Interviewer: The target is a polyketide cyclase / dehydrase and lipid transport protein from Cyanophyceae, possibly one domain of a longer chain.

Target sequence: MNAADQAIGLEVATKIAAVVNLFKSHFPDARADLKPWANDPDTRNLVDPDSIDIGFHLPGWSRLFQSRSILVQIRFYEDPLAGSRRVIGIEAAGFTHLGEQWRLSTIENWQFVGKTQPVEEIQEKLKQFCRQIFELFNSPD

Starting binder, the first template: MSEELKKLKKKMKKAFKEYKKLNPDDSVSEKDLNVFLKAMDDDDLDDWKEFYDRVFLKELKKAKKKKKKQ

The two are predicted to dock like this:
């Protein structure tokens, strides 16, 4: 679900803003998009209600990223008894006008898949970004 | 930084100050406010305006209603 729609209360909203800060610390030229999903028939069925979805737009197509944009999906489990939200998986996918070009999934062994993939430096930064998200959401503090 | 971004940051600081007056025991702090202020950029300003309206103003309304019931 769009991050803008998942931001219920100041705690969750603060963590969404912290994710944006983390991405921009690795990739300063990226622009955050808190509503990456349009509400239309073509994308409506792709929206996961149990995720926080943030788009990141590069200034243009990037050879280093092999994409123009990155969709970050933070899958969570919300424990209604504890009132807390725990991150269980993170996906990052690179897009062009031709659609999805590559995907990183922490659930799928932290591997990049796709015929065109980011260069190694970008792959390492994306993996570190995912580790930082786990720390942000799942840390006791 | 644009004047529009400056005005939005000022509105957020004011809203946070009012929220803390209504919720002095709440764990939300100036550190949390600074996370938002750091994330905000002219390039994504429209998203942050909507975020401010949806989150900060909504939480203020909730706090004011809670005070009236008590």
């Amino acid at each position: 679900m769009n991050a803008a729609d998942q931001a219920i209360g100041l705690e969750v909203a603060t963590k969404i803003a912290a994710v944006v800060n983390l991405f921009k610390s690795h990739f300063p030229d990226a622009r955050a998009d808190l509503k990456p999903w349009a509400n239309d028939p073509d994308t409506r069925n792709l929206v996961d209600p149990d995720s926080i979805d943030i788009g990141f737009h590069l200034p243009g197509w990037s050879r280093l990223f092999q994409s123009r944009s990155i969709l970050v999906q933070i899958r969570f489990y919300e424990d209604p008894l504890a009132g807390s939200r725990r991150v269980i998986g993170i996906e990052a996918a690179g897009f062009t006008h031709l659609g999805e070009q590559w995907r990183l999934s922490t659930i799928e062994n932290w591997q990049f898949v796709g015929k065109t993939q980011p260069v190694e430096e970008i792959q390492e930064k994306l993996k570190q970004f995912c580790r930082q998200i786990f720390e942000l959401f799942n840390s006791p503090d | 930084m644009s004047e529009e971004l400056k005005k939005l940051k000022k509105k957020m600081k004011k809203a946070f100050k009012e929220y803390k007056k209504l919720n002095p025991d709440d764990s939300v702090s100036e550190k949390d406010l600074n996370v938002f202020l750091k994330a905000m950029d002219d390039d994504d300003l429209d998203d942050w305006k909507e975020f401010y309206d949806r989150v900060f103003l909504k939480e203020l309304k909730k706090a004011k209603k809670k005070k009236k019931k008590q």

The structures and the outcomes discussed here are all computed; none comes from an experiment. The first round makes two swaps in the binder, A39F/D44K. What do the old residues do?

Designer: A39 sits on helix 2, packing on the target's A17 and V20, while its backbone hydrogen-bonds to the target's N21. D44, in the loop before helix 3, forms a salt bridge with the target's K24 and packs on A32. With both swaps in, the calculation strongly disfavors the design, so the template stays. The model can't place either new side chain dependably, so there are no new contacts to read. A likely problem is charge: K44 would bring a positive group to the target's positive K24. The bulk of F39 may also hurt, but the pair can't be separated.

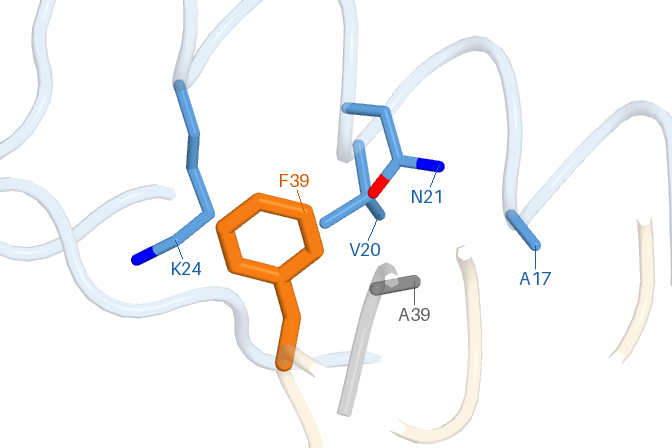
A39F, with the old side chain in gray, the new one in orange and the target's A17, V20, N21 and K24 in blue. Each close-up shows one of several predicted models, with close polar atoms joined by dashes; the text counts only contacts that most of the models share.

Interviewer: Next is a single swap on helix 3, F56K. What is F56 touching?

Designer: The target's L10, a greasy contact. K56 is a much poorer predicted binder, and the template is unchanged. The lysine has no reliable modelled position. The probable reason is polarity: a charged side chain is a bad substitute for an aromatic ring against leucine.

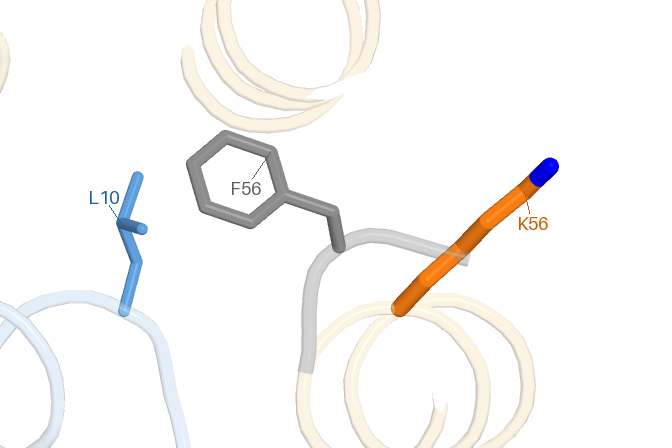
F56K beside the target's L10.

Interviewer: The following round returns to the loop with D44L. What is at stake there?

Designer: The same salt bridge to the target's K24 and the packing on A32. The result is a predicted loss, and D44 is kept. L44 still packs on A32, but it has no charge to offer K24, which probably explains part of the drop. Neighbors change too: the binder's D43 gains a salt bridge with the target's R31, while A39 loses V20 and D47 loses its hydrogen bond to the backbone of L34.

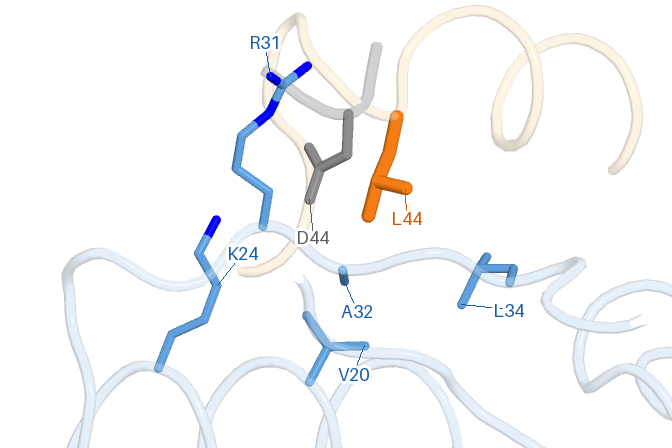
D44L, with the target's V20, K24, R31, A32 and L34.

Interviewer: Now two swaps on helix 3 together, R54Y/F56Q. What do they replace?

Designer: R54 holds a salt bridge with the target's D5, and F56 packs on L10. The calculation puts the double swap far behind the template, which carries on as before. Neither new residue has a trustworthy placement. Tyrosine lacks arginine's positive charge and glutamine is polar where phenylalanine is greasy, so both could contribute, in shares this round can't reveal.

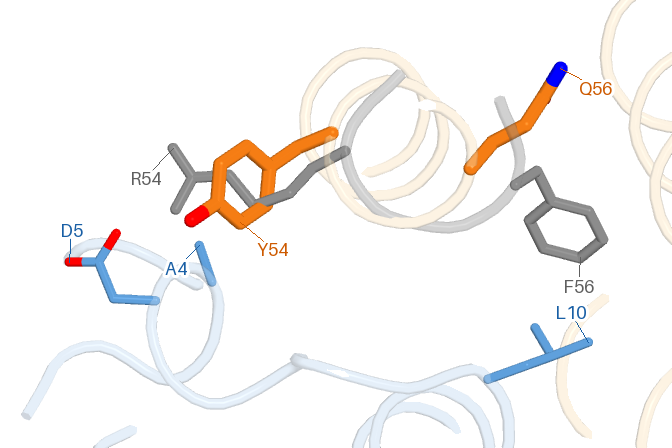
R54Y/F56Q near the target's A4, D5 and L10.

Interviewer: The next pair is F36I/E59D, one swap on helix 2 and one on helix 3. What are the starting contacts?

Designer: F36 packs on the target's A13, T14 and A17. E59 packs on G9 and L10. Together the swaps make a poorer predicted binder, so neither is carried forward. I36 keeps all three of its contacts, whereas D59 has only a faint hold on G9 and L10, perhaps because aspartate is shorter than glutamate. The binder's W48 also loses V20. Which swap costs more is unclear.

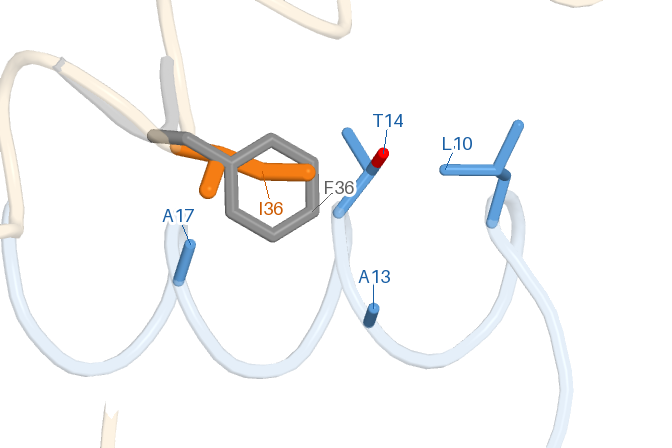
F36I against the target's L10, A13, T14 and A17.

Interviewer: Then E50K, alone, on helix 3. What does E50 meet?

Designer: The target's K35, through both packing and a salt bridge. Reversing the charge brings a large predicted loss, and E50 remains. The model gives no dependable position for K50. The simplest inference is repulsion, since the swap sets lysine against lysine.

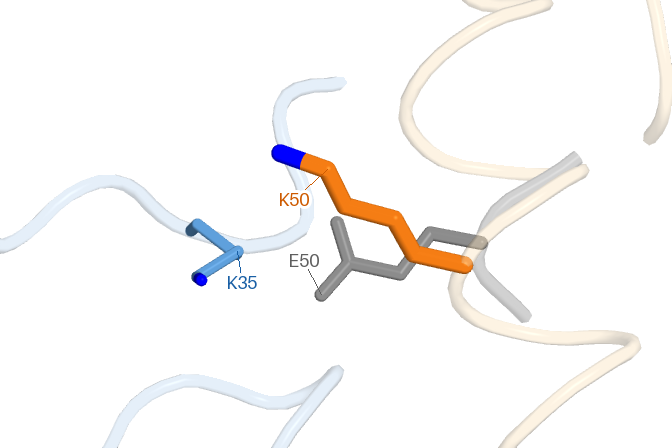
E50K facing the target's K35.

Interviewer: The next round combines K38R on helix 2 with R54H on helix 3. What do those positions contribute?

Designer: K38 packs on the target's N21, and R54 makes the salt bridge with D5. The pair is disfavored by the calculation, though less severely than the previous swap, and the template holds. R38 makes only marginal contact with N21, and H54 finds no lasting partner on the target. Histidine is shorter than arginine and often uncharged, so the lost bridge to D5 is a plausible cause. The binder's F51 also loses I16.

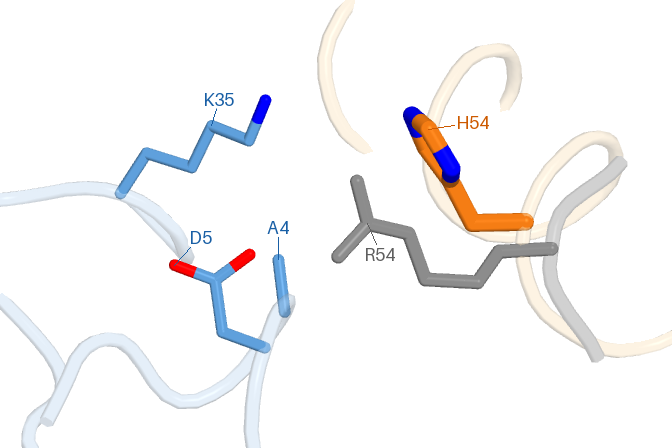
R54H, with the target's A4, D5 and K35.

Interviewer: E50K comes back, this time with F56I. What changes in the question being asked?

Designer: E50 still packs on and bridges to the target's K35, and F56 still packs on L10, but position 56 now receives a greasy residue instead of a polar one. The outcome is again a large predicted loss, with no change to the template. Neither side chain is placed with any confidence. E50K does as badly alone, so the lysine pairing may account for much of this, and I56 can't be judged separately.

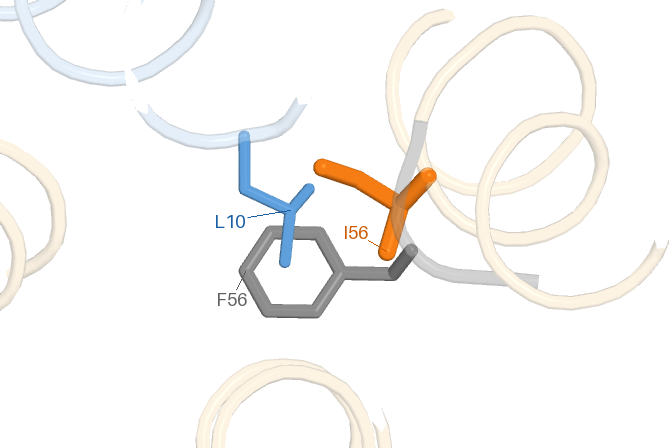
F56I at the target's L10.

Interviewer: Two neighbors on helix 3 come next, D47T/E50V. What do the acids do?

Designer: D47 packs on the target's L34 and hydrogen-bonds to its backbone, but also sits near D33, a like charge. E50 has its packing and salt bridge with K35. Removing both acids gives a predicted loss, and they stay in the template. T47 still packs on L34 without the hydrogen bond, and V50 has no stable contact. Valine can't form a salt bridge with K35, which is the likeliest cost. V35 also loses A17, and W48 loses V20.

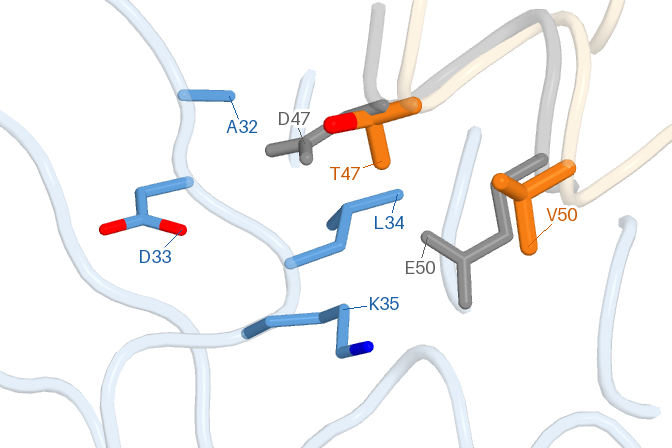
D47T/E50V around the target's A32, D33, L34 and K35.

Interviewer: F36I now gets a round to itself. Does that settle its effect?

Designer: It isolates it in this template, where F36 packs on the target's A13, T14 and A17. Isoleucine is the poorer predicted binder here, so phenylalanine stays. I36 keeps T14 and A17 but loses A13, which fits a side chain smaller than a phenyl ring. Elsewhere, D44 loses A32, and F51 loses A4 and I16.

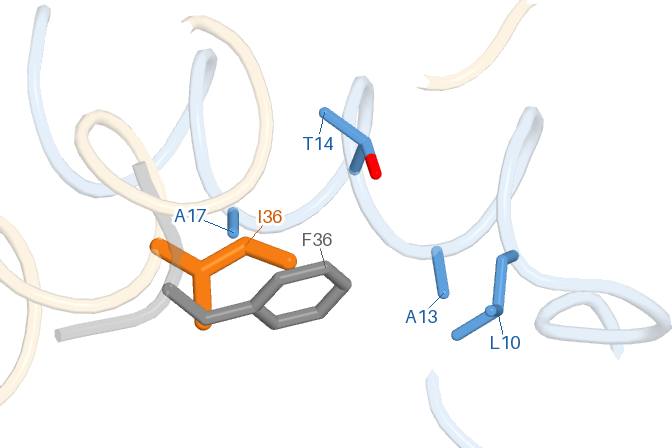
F36I alone, with the target's L10, A13, T14 and A17.

Interviewer: The loop and helix 3 change together in D44Y/E50Q. What is given up?

Designer: Two salt bridges: D44 with the target's K24, and E50 with K35, along with D44's packing on A32 and E50's on K35. Yet the pair is favored by the calculation, and both swaps enter the template. Y44 packs on the target's R31, A32, D33 and H57, and hydrogen-bonds to H57. Q50 keeps a hydrogen bond to K35. A large aromatic residue that can also hydrogen-bond plausibly repays the lost charge, though the two swaps aren't tested apart. D43 gains a salt bridge with R31 and D47 packs on K35, while W48 loses A17 and F51 loses A4.

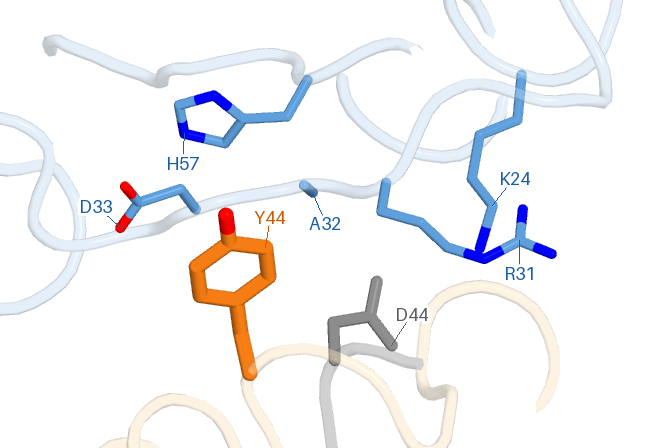
D44Y among the target's K24, R31, A32, D33 and H57.

Interviewer: From that new template, helix 2 takes V35Y/F36L. What are those two touching?

Designer: V35 packs on the target's A17 and A18, and its backbone hydrogen-bonds to N21. F36 packs on A13, T14 and A17. The double swap is a far poorer predicted binder, and the template is untouched. Neither new residue is reliably placed. Tyrosine is much bulkier than valine, so crowding is a reasonable suspicion, but L36 could share the blame.

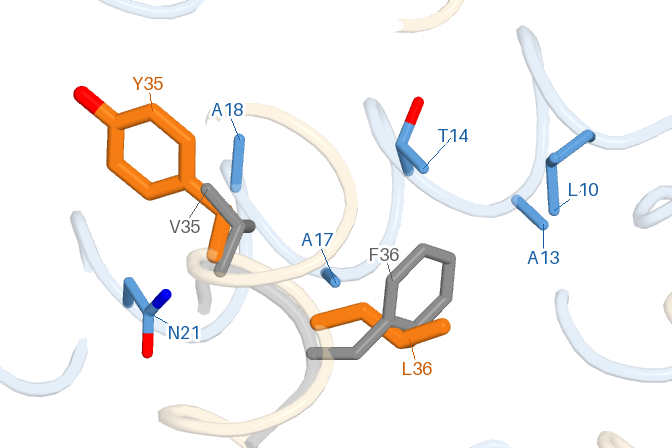
V35Y/F36L, with the target's L10, A13, T14, A17, A18 and N21.

Interviewer: F36I appears again, now paired with D47N. What is the situation at 47?

Designer: D47 packs on the target's L34 and K35, hydrogen-bonds to the backbone of L34 and bridges to K35, but still sits close to the like-charged D33. F36 has its usual A13, T14 and A17. This time there is a predicted gain, and both swaps join the template. I36 keeps all three contacts. N47 packs on L34 and K35 and hydrogen-bonds to D33. Losing the negative charge probably eases the clash with D33, but the pair shares the credit. Q50 gains a hydrogen bond to D5, while Y44 loses R31, W48 loses V20 and E59 loses L10.

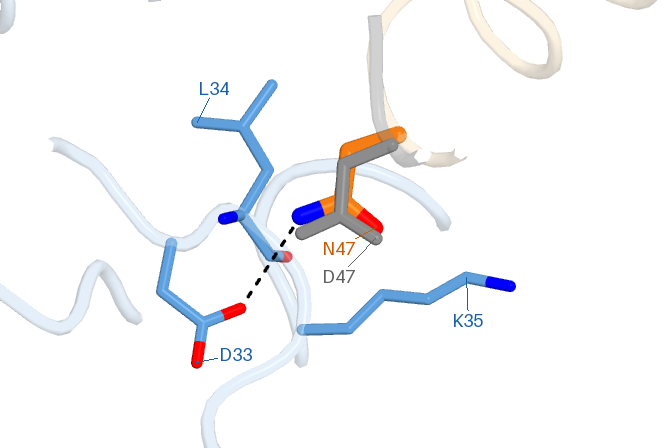
D47N beside the target's D33, L34 and K35.

Interviewer: Next, F51I on helix 3. What does the phenylalanine cover?

Designer: The target's A7, A13, I16 and L34. Isoleucine brings a large predicted gain, and it becomes part of the template. The contacts don't readily explain this: I51 packs only on A7. W48 does gain A17 and V55 gains G9, so a smaller side chain may let its neighbors settle better, but that is a tentative reading.

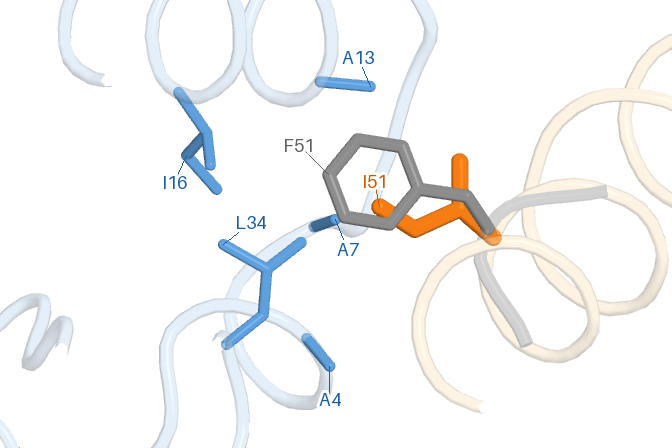
F51I near the target's A4, A7, A13, I16 and L34.

Interviewer: Helix 2 is up again with D32Y/V35I. What do the old residues hold?

Designer: D32 packs on the target's T14. V35 packs on T14, A17 and A18, with its backbone hydrogen-bonded to N21. The pair is a predicted step down, so the template stands. Oddly, Y32 adds L10 to T14, and I35 keeps every V35 contact. The losses lie elsewhere: Y19 leaves L10, and N47 loses its hydrogen bond to the backbone of L34. Those may matter, but the cause isn't clear.

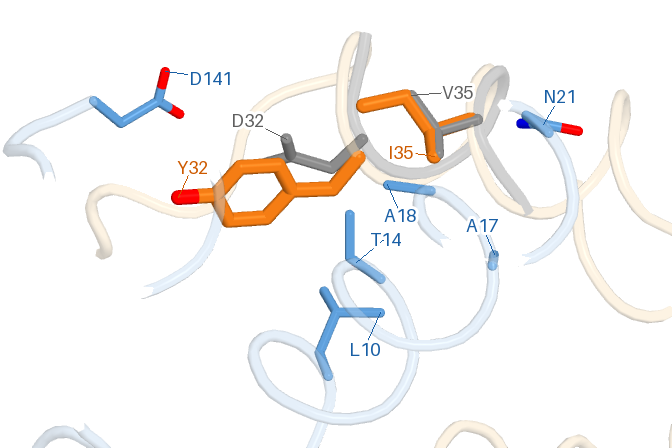
D32Y/V35I, with the target's L10, T14, A17, A18 and N21.

Interviewer: And F56P, back on helix 3?

Designer: F56 is still packing on the target's L10. Proline is heavily disfavored by the calculation, and F56 stays. P56 has no lasting contact, the whole pose shifts, and V55 loses A7. Proline commonly disrupts helices, which is a likely reason here.

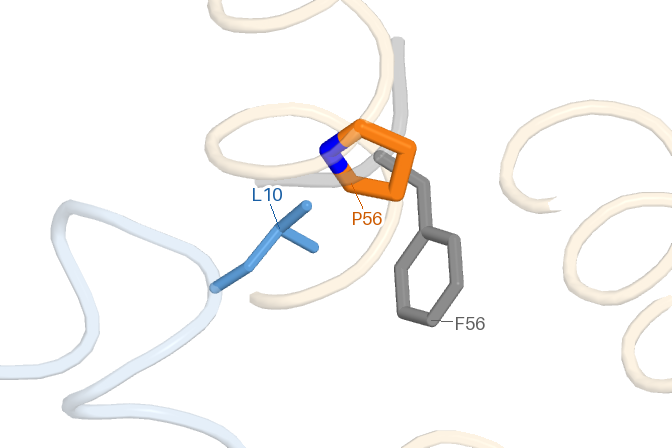
F56P at the target's L10.

Interviewer: Where does that leave the best design?

Designer: It is the template carrying F36I, D44Y, D47N, E50Q and F51I, predicted to be far better than the start.

Final binder: MSEELKKLKKKMKKAFKEYKKLNPDDSVSEKDLNVILKAMDDDYLDNWKQIYDRVFLKELKKAKKKKKKQ

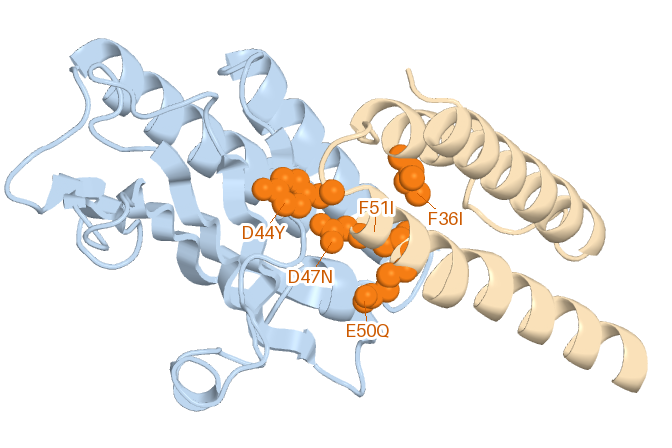
The whole final complex, target in pale blue and binder in pale orange, with the changed side chains as orange spheres.

Interviewer: So what does this target want from a binder?

Designer: The predictions favor a greasy core with selective polar contacts around it. On helix 3, position 56 wants an aromatic ring on the target's L10: lysine and proline each fail alone, and glutamine and isoleucine fail in company. Position 51 favors isoleucine over phenylalanine, a reminder that more contact isn't always better. On helix 2, keep V35 compact, though its variants were only tried in pairs. Position 36 depends on context: isoleucine loses alone in the original template, yet belongs to a later favored pair.

Around the rim, match the charges. Position 50 should suit the target's K35, with glutamate or glutamine rather than lysine; valine also fares poorly, though alongside D47T. R54 is best left to pair with D5, as both replacements come in losing pairs. At 47, asparagine looks suitable near D33 and L34, with the credit shared with F36I. At 44, tyrosine reaches D33 and H57 in the final model and seems a better choice than leucine, or than lysine near K24, although its gain arrives together with E50Q.

What to avoid is a positive charge facing K24 or K35, a polar residue or proline over L10, and added bulk on helix 2 without testing it alone.